The target is the PH domain of Pleckstrin homology domain-containing family J member 1 from zebrafish (Danio rerio), and the binder is a nanobody; residues are numbered sequentially along each chain as shown.

Target sequence: PTQRAAELGMRGPKKGDVVKKRFVKLIVNFLFYFRTDEDEPIGALLLEQCRVEREDLQVFSIVFLDEAERKYLFECDSQEQCAEWIDAIIKASY

Starting binder sequence: QVQLQESGGGLVQPGGSLRLSCAASGTILSDSVMGWYRQAPGKERELVASINSYGKEAYAESVEGRFTISRDNVKNTLYLQMNSLKPEDTAMYYCRDVYEDSWGQGTQVTVSS

Here is the predicted structure of the unmutated complex.
């Protein structure tokens, strides 16, 4: 069952990545992301060995504690949405 | 490389107003999330105001209704209009380009009778 879903701006960790709108779903401890209006996910993030950080009132990041410290940025539509996503991801990553 | 330069700080009486500016080069402000932060002596740096890439503004509760963030995309400049200033607004104010993780050097705002 989906715990939370919304369209967010998302930027991956690689050099040259840019912010793109993605439909993002939190399911258990996975964060799936999709191209807008598509049923097939682009990918998924397993929320283990990671931390969530608030970057701005409307932006959070997920930093994976792997060799590259991969960092994904998520832009929300409001600070309330940002806070809700941060809380949900923290709870899901336990 | 991204450079951010704040200006417009100064000494003002309680109830007064100031407008801070943050001139940017090496980045396009409308493609990023821009924020104003402040740090008072002995306190941690805190978020004050934000404008995201869609133009949506957000404010800390302590300043909502008194401060207004805006940007001028032609001048590539971020602004913070501060009205009804209180002594607790005294701090060094910084602008930040969130996607570039770049900070300005800060501008001091002092609210004192």

Every structure and every outcome below was computed, not measured, so each effect on binding is a prediction read from models.

Trial 1 took the starting design as the baseline and made one mutation, Ser53 to Thr, in the second binding loop (CDR2). Ser53 hydrogen-bonded to the target's Glu75 through both its backbone and its side chain. With Thr53 in place, binding was predicted to increase relative to the baseline, so the mutation was carried forward. Both hydrogen bonds remained, and the side chain now also packed against Glu75. The likely reason is that Thr keeps the hydroxyl of Ser and adds a methyl group, giving a little more contact.

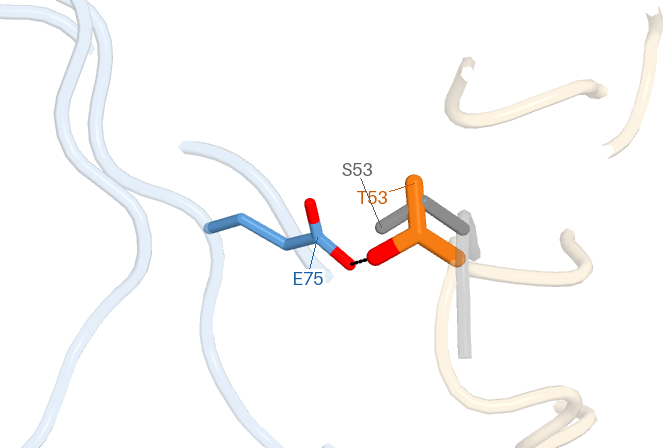
Close-up of Ser53 to Thr beside the target's Glu75, with the old side chain in gray, the new one in orange and the target in blue. These views use one predicted model apiece and draw its polar contacts as dashes; some don't hold up in repeat predictions, and the text doesn't count them.

Trial 2 combined three mutations: Val33 to Leu in CDR1, and Asn52 to Tyr and Glu57 to Ser in CDR2. Val33 packed on the target's Asp56, Val59 and Glu75. Asn52 hydrogen-bonded to the Gln58 side chain and the Cys76 backbone, while Glu57 only came near Gln58. Predicted affinity for the target was reduced, and the baseline stood. Leu33 no longer reached Glu75. Tyr52 spread over Asp56, Gln58, Val59 and Glu75, but binder residues Tyr37, Leu47 and Ser50 each lost a contact. Perhaps the bulkier side chains gained their contacts at their neighbors' expense; the trial cannot say which mutation did the harm.

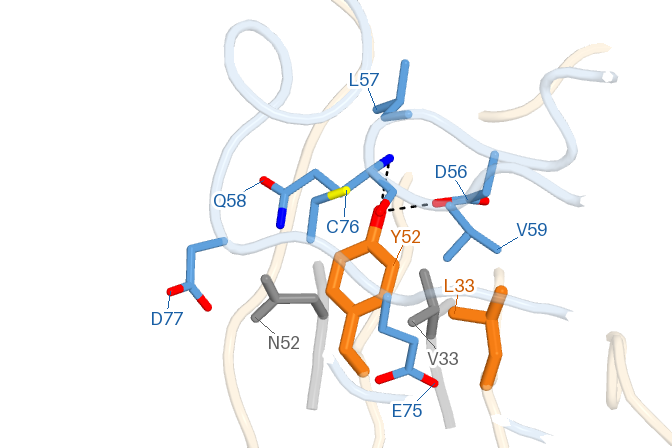
Close-up of Asn52 to Tyr and Val33 to Leu near the target's Asp56, Gln58, Val59, Glu75 and Cys76.

Trial 3 changed Tyr54 to Asp in CDR2. Tyr54 packed on the target's Lys21 and hydrogen-bonded to it. On the matter of this mutation, predicted binding improved, and Asp54 joined Thr53 in the baseline. Asp54 formed a salt bridge with Lys21, and Tyr99 of the binder now packed on the target's Arg11, although Asn52 lost its hydrogen bond to Gln58. Opposite charges probably account for the gain, even with the target's acidic Glu75 and Asp77 close by.

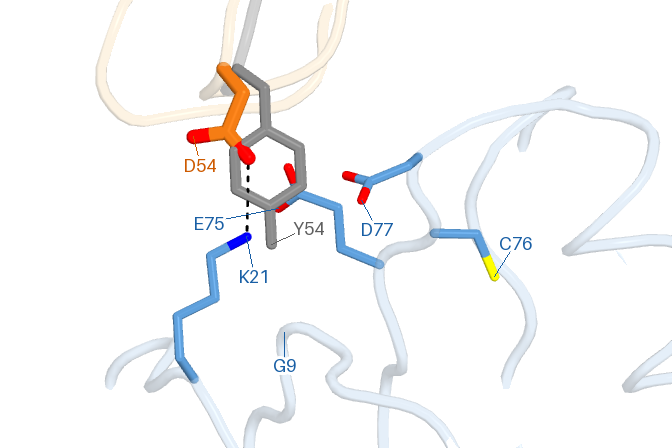
Close-up of Tyr54 to Asp near the target's Lys21, Glu75 and Asp77.

Trial 4 returned to the same position with Asp54 to Trp, replacing the residue that held the salt bridge to Lys21. The mutation left the binder's predicted hold on the target looser than the baseline's, and Asp54 was kept. Trp54 packed on Lys21 and Asp77. Those contacts apparently did not repay the lost charge pairing.

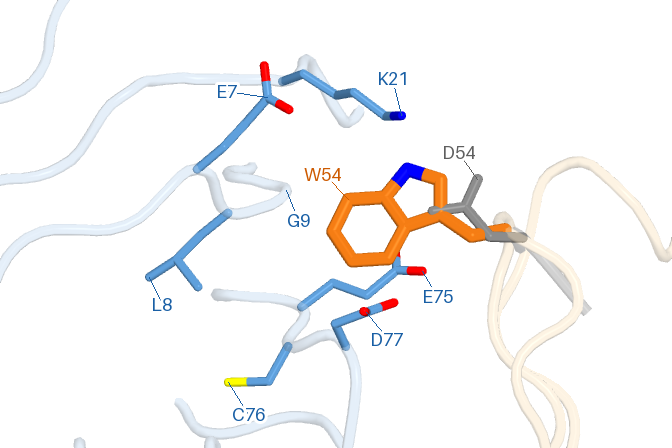
Close-up of Asp54 to Trp near the target's Lys21, Glu75 and Asp77.

Trial 5 moved to CDR3 with Val98 to Tyr. Val98 was a compact nonpolar side chain packed on the target's Asp56 and Val59. Placing Tyr98 on the baseline was predicted to loosen the binder's grip severely, and it was not adopted. The model could not settle on a reliable arrangement of the complex, so there are no new contacts to read. A possible reason is size: the ring may not have fitted with the surrounding side chains as they then were.

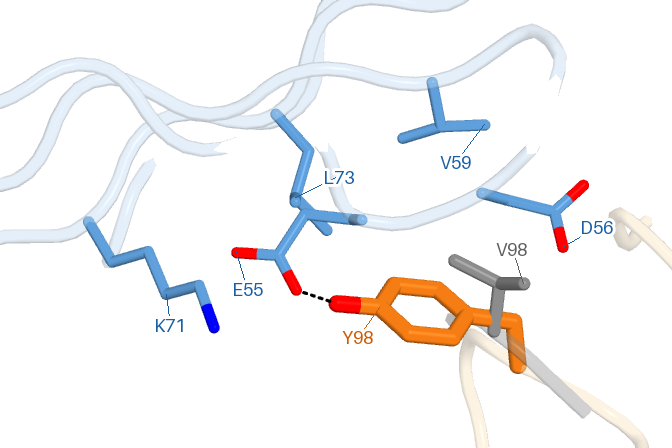
Close-up of Val98 to Tyr near the target's Glu55, Asp56, Val59 and Leu73.

Trial 6 made three mutations together: Gly35 to Asn in CDR1, Lys56 to Glu in CDR2 and Tyr99 to Asp in CDR3. Gly35 sat near the target's Asp56 with little contact, and the backbone of Lys56 hydrogen-bonded to Gln58. Tyr99 did more, packing on Arg11, Val19 and Leu73, hydrogen-bonding to Glu75 and making a backbone hydrogen bond to Arg11. Predicted binding went down by a large margin, leaving the baseline unchanged. No dependable pose came out of the modeling. Losing the aromatic ring at 99 could plausibly hurt, since Asp cannot cover Val19 and Leu73 as Tyr did, but the three mutations were not separated.

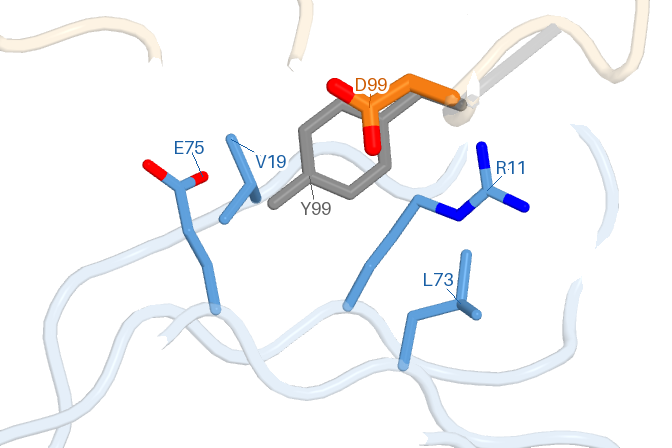
Close-up of Tyr99 to Asp, laid onto the earlier design's pose, near the target's Arg11, Val19, Leu73 and Glu75.

Trial 7 tested Ser50 to Gln in CDR2. Ser50 hydrogen-bonded to the target's Asp56 and Gln58 and packed on Leu57. With Gln50, binding was expected to fall far below the baseline, which stayed in place. The predicted complex was too uncertain to interpret. Gln is also polar, so its greater length is the likelier problem at a spot where a small side chain already met three target residues.

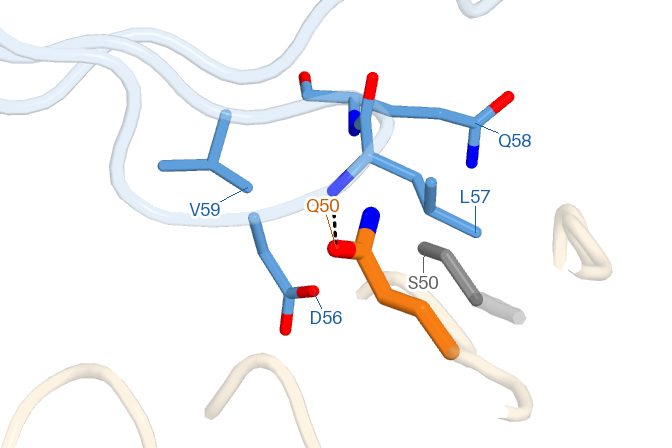
Close-up of Ser50 to Gln near the target's Asp56, Leu57, Gln58 and Val59.

Trial 8 grouped Gly35 to Lys, Ser50 to Tyr and Val98 to Ile. In the baseline, Gly35 lay close to Asp56, Ser50 hydrogen-bonded to Asp56 and Gln58 while packing on Leu57, and Val98 packed on Asp56 and Val59. Affinity was predicted to be greatly reduced, and none of the three was carried forward. Again the model offered no binding arrangement worth trusting. All three mutations add bulk, so crowding is a reasonable suspicion, though not one that can be pinned on a single residue.

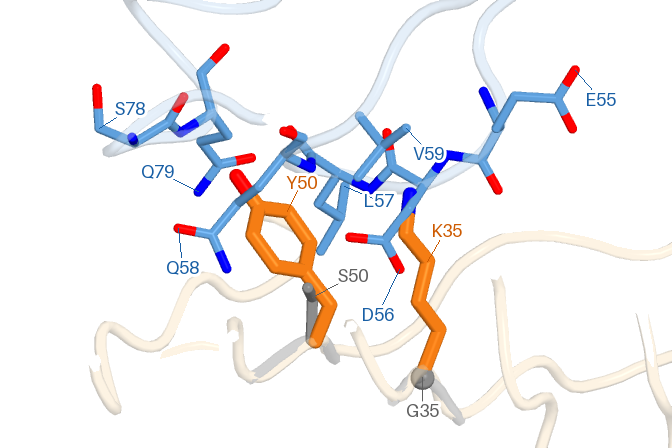
Close-up of Ser50 to Tyr and Gly35 to Lys, laid onto the earlier design's pose, near the target's Asp56, Leu57 and Gln58.

Trial 9 changed Lys56 to Phe in CDR2. Lys56 touched the target through its backbone, which hydrogen-bonded to Gln58. Predicted binding was essentially unaffected, and the baseline kept its Lys. Phe56 preserved the backbone hydrogen bond and packed on Asp77. Since the main contact here does not depend on the side chain, it makes sense that swapping the side chain mattered little.

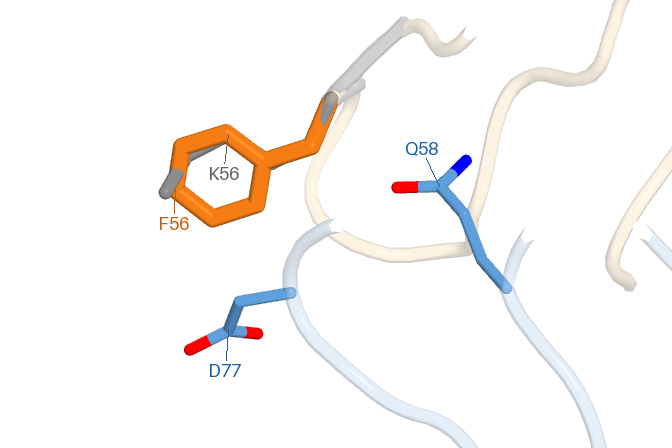
Close-up of Lys56 to Phe near the target's Gln58 and Asp77.

Trial 10 changed Tyr59 to Asn, at the end of CDR2. Tyr59 also met the target through its backbone, with a hydrogen bond to Gln79. The mutation left the binder's predicted hold looser than before, so Tyr59 stayed. Asn59 made the same backbone hydrogen bond, and the listed contacts do not explain the loss.

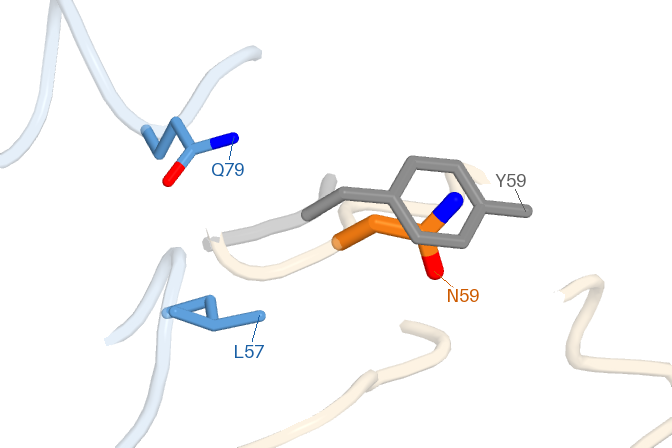
Close-up of Tyr59 to Asn near the target's Leu57 and Gln79.

Trial 11 shortened Asn52 to Ser. Asn52 packed on the target's Gln58 and Glu75, and its side chain hydrogen-bonded to the backbone of Cys76. On the baseline, Ser52 was predicted to weaken the binder's grip, and it was rejected. Ser52 made only slight contact with Gln58 and Glu75, and the Cys76 hydrogen bond was gone. Elsewhere, Ser50 lost its packing on Leu57, Asp54 its salt bridge with Lys21, and Tyr99 its packing on Arg11. Ser is probably too short to do the work of Asn here.

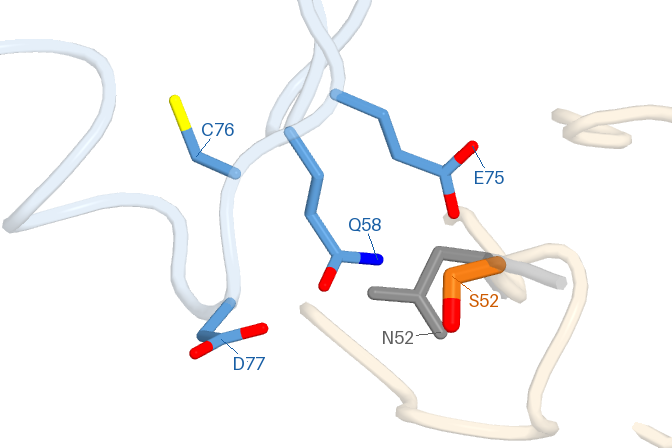
Close-up of Asn52 to Ser near the target's Gln58, Glu75 and Cys76.

Trial 12 put together Gly35 to Lys, Ser50 to Phe and Arg96 to Asn. Gly35 and Ser50 had the baseline contacts already described, and Arg96 in CDR3 held Glu55 by a salt bridge and a hydrogen bond to its backbone. Predicted binding went down sharply, and the baseline stood. The modeling gave no credible pose. Replacing Arg96 with neutral Asn removes the charge that paired with Glu55, a plausible part of the damage, but the other two mutations may have contributed.

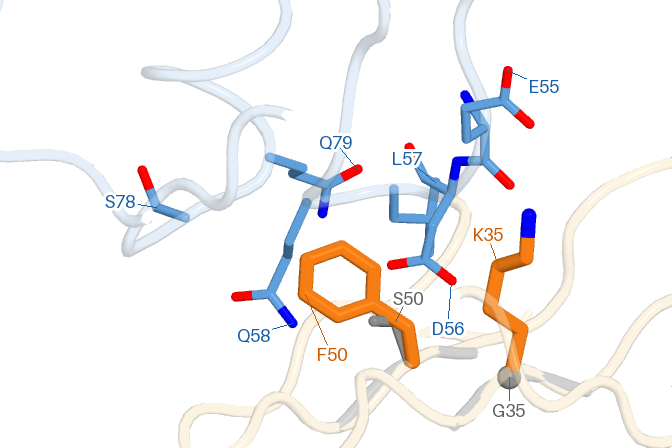
Close-up of Ser50 to Phe and Gly35 to Lys, laid onto the earlier design's pose, near the target's Glu55, Asp56, Leu57 and Gln58.

Trial 13 changed Asn52 to Phe, again replacing the side chain that packed on Gln58 and Glu75 and hydrogen-bonded to the Cys76 backbone. Binding was expected to drop far below the baseline, which remained. How Phe52 would sit could not be predicted with any confidence. Its side chain cannot form a hydrogen bond, which may be why it could not stand in for Asn.

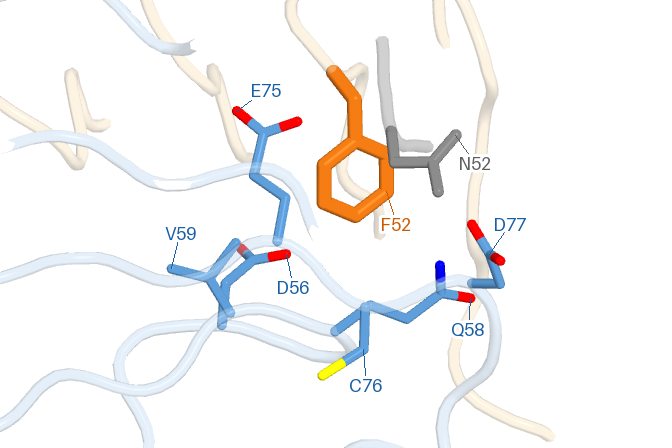
Close-up of Asn52 to Phe near the target's Gln58, Glu75 and Cys76.

Trial 14 enlarged Ala58 to Leu in CDR2. Ala58 packed on the target's Leu57, Gln58 and Gln79. Predicted affinity was strongly reduced, and Ala58 was retained. The model found no firm placement for the complex. With Ala already touching three residues, there may have been no room for the larger side chain.

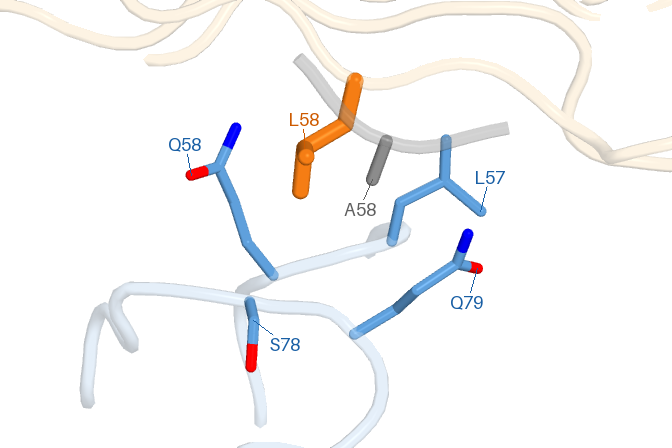
Close-up of Ala58 to Leu near the target's Leu57, Gln58 and Gln79.

Trial 15 combined Asn52 to Gln, Lys56 to Gln and Val98 to Arg. Asn52 held the Cys76 backbone, Lys56 made its backbone hydrogen bond to Gln58, and Val98 packed on Asp56 and Val59. On this combination, predicted binding suffered badly, and the baseline was unchanged. No pose was reliable enough to show new contacts. Arg98 would set a long, charged side chain beside nonpolar Val59, one possible cause among three mutations.

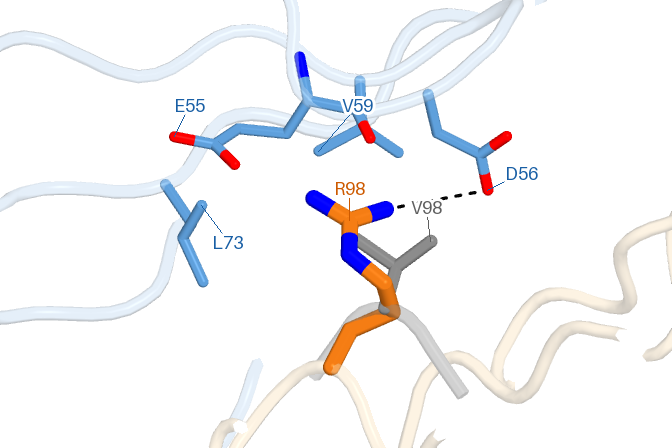
Close-up of Val98 to Arg near the target's Glu55, Asp56, Val59 and Leu73.

Trial 16 combined Asp54 to Trp, Tyr59 to Asn and Val98 to Tyr. These replaced the salt bridge to Lys21, a residue hydrogen-bonded to Gln79 through its backbone, and the packing on Asp56 and Val59. Together they left the binder's predicted hold on the target tighter than the baseline's, and all three were adopted. Trp54 packed on Gly9, Val19, Lys20, Lys21 and Glu75, a wider footprint than it had alone. Tyr98 hydrogen-bonded to Glu55 and packed on it and Leu73, Asn59 kept its backbone hydrogen bond, and Thr53 reached Val19. Val33, Tyr37 and Ser50 each gave up a contact. Each mutation had lost when tried alone, so the gain seems to belong to the combination, perhaps because the two large aromatics found better packing together.

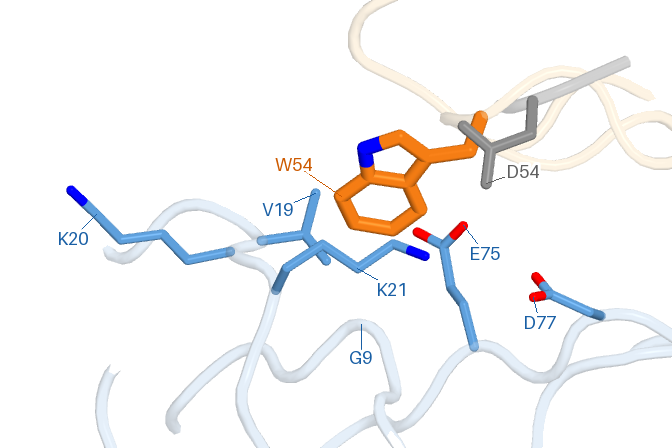
Close-up of Asp54 to Trp near the target's Gly9, Val19, Lys20, Lys21 and Glu75.

That last combination is the overall best design, predicted to bind far better than the start. It carries Thr53, Trp54, Asn59 and Tyr98.

Final binder sequence: QVQLQESGGGLVQPGGSLRLSCAASGTILSDSVMGWYRQAPGKERELVASINTWGKEANAESVEGRFTISRDNVKNTLYLQMNSLKPEDTAMYYCRDYYEDSWGQGTQVTVSS

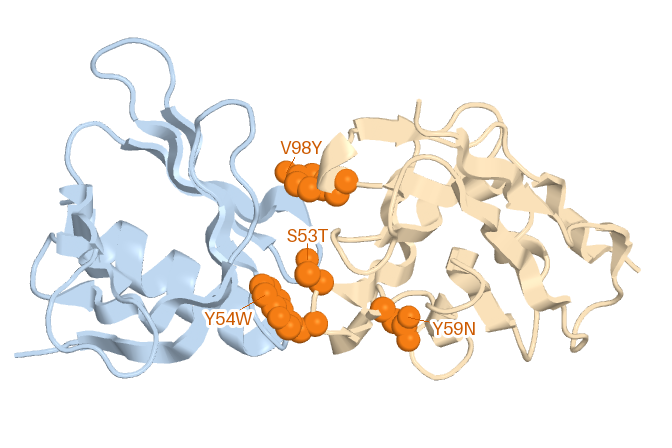
The whole final complex, with the target in pale blue, the binder in pale orange and the side chains that differ from the start as orange spheres.

For this target, the predictions favor a CDR2 that fits closely and a CDR3 that brings aromatic side chains. Position 53 wants a small hydroxyl residue for Glu75, with Thr preferred to Ser. Position 52 wants Asn, whose side chain reaches the Cys76 backbone: Ser and Phe both lost alone, and Tyr and Gln appeared only in losing combinations. Positions 50 and 58 favor small side chains, Ser and Ala. Gln50 and Leu58 failed on their own, while the evidence against Tyr50 and Phe50 comes from mixed trials.

Position 54 depends on its surroundings. Asp suits Lys21 when Val98 and Tyr59 are present, whereas Trp paid off only alongside Tyr98 and Asn59. Those three are best treated as a set, since the trials do not show which pairs would suffice. At 56 and 59 the backbone makes the steady contact; 56 accepted Lys or Phe about equally, but 59 was still sensitive to its side chain.

Tyr99 is worth keeping for its ring and its hydrogen bond to Glu75, and Arg96 for its charge opposite Glu55, though each was replaced only within a losing group. The same doubt covers changes to Gly35 and Val33. What to avoid most clearly is added bulk at 50 or 58, and the loss of Asn at 52. A large aromatic that fails alone may still deserve a second trial with a partner.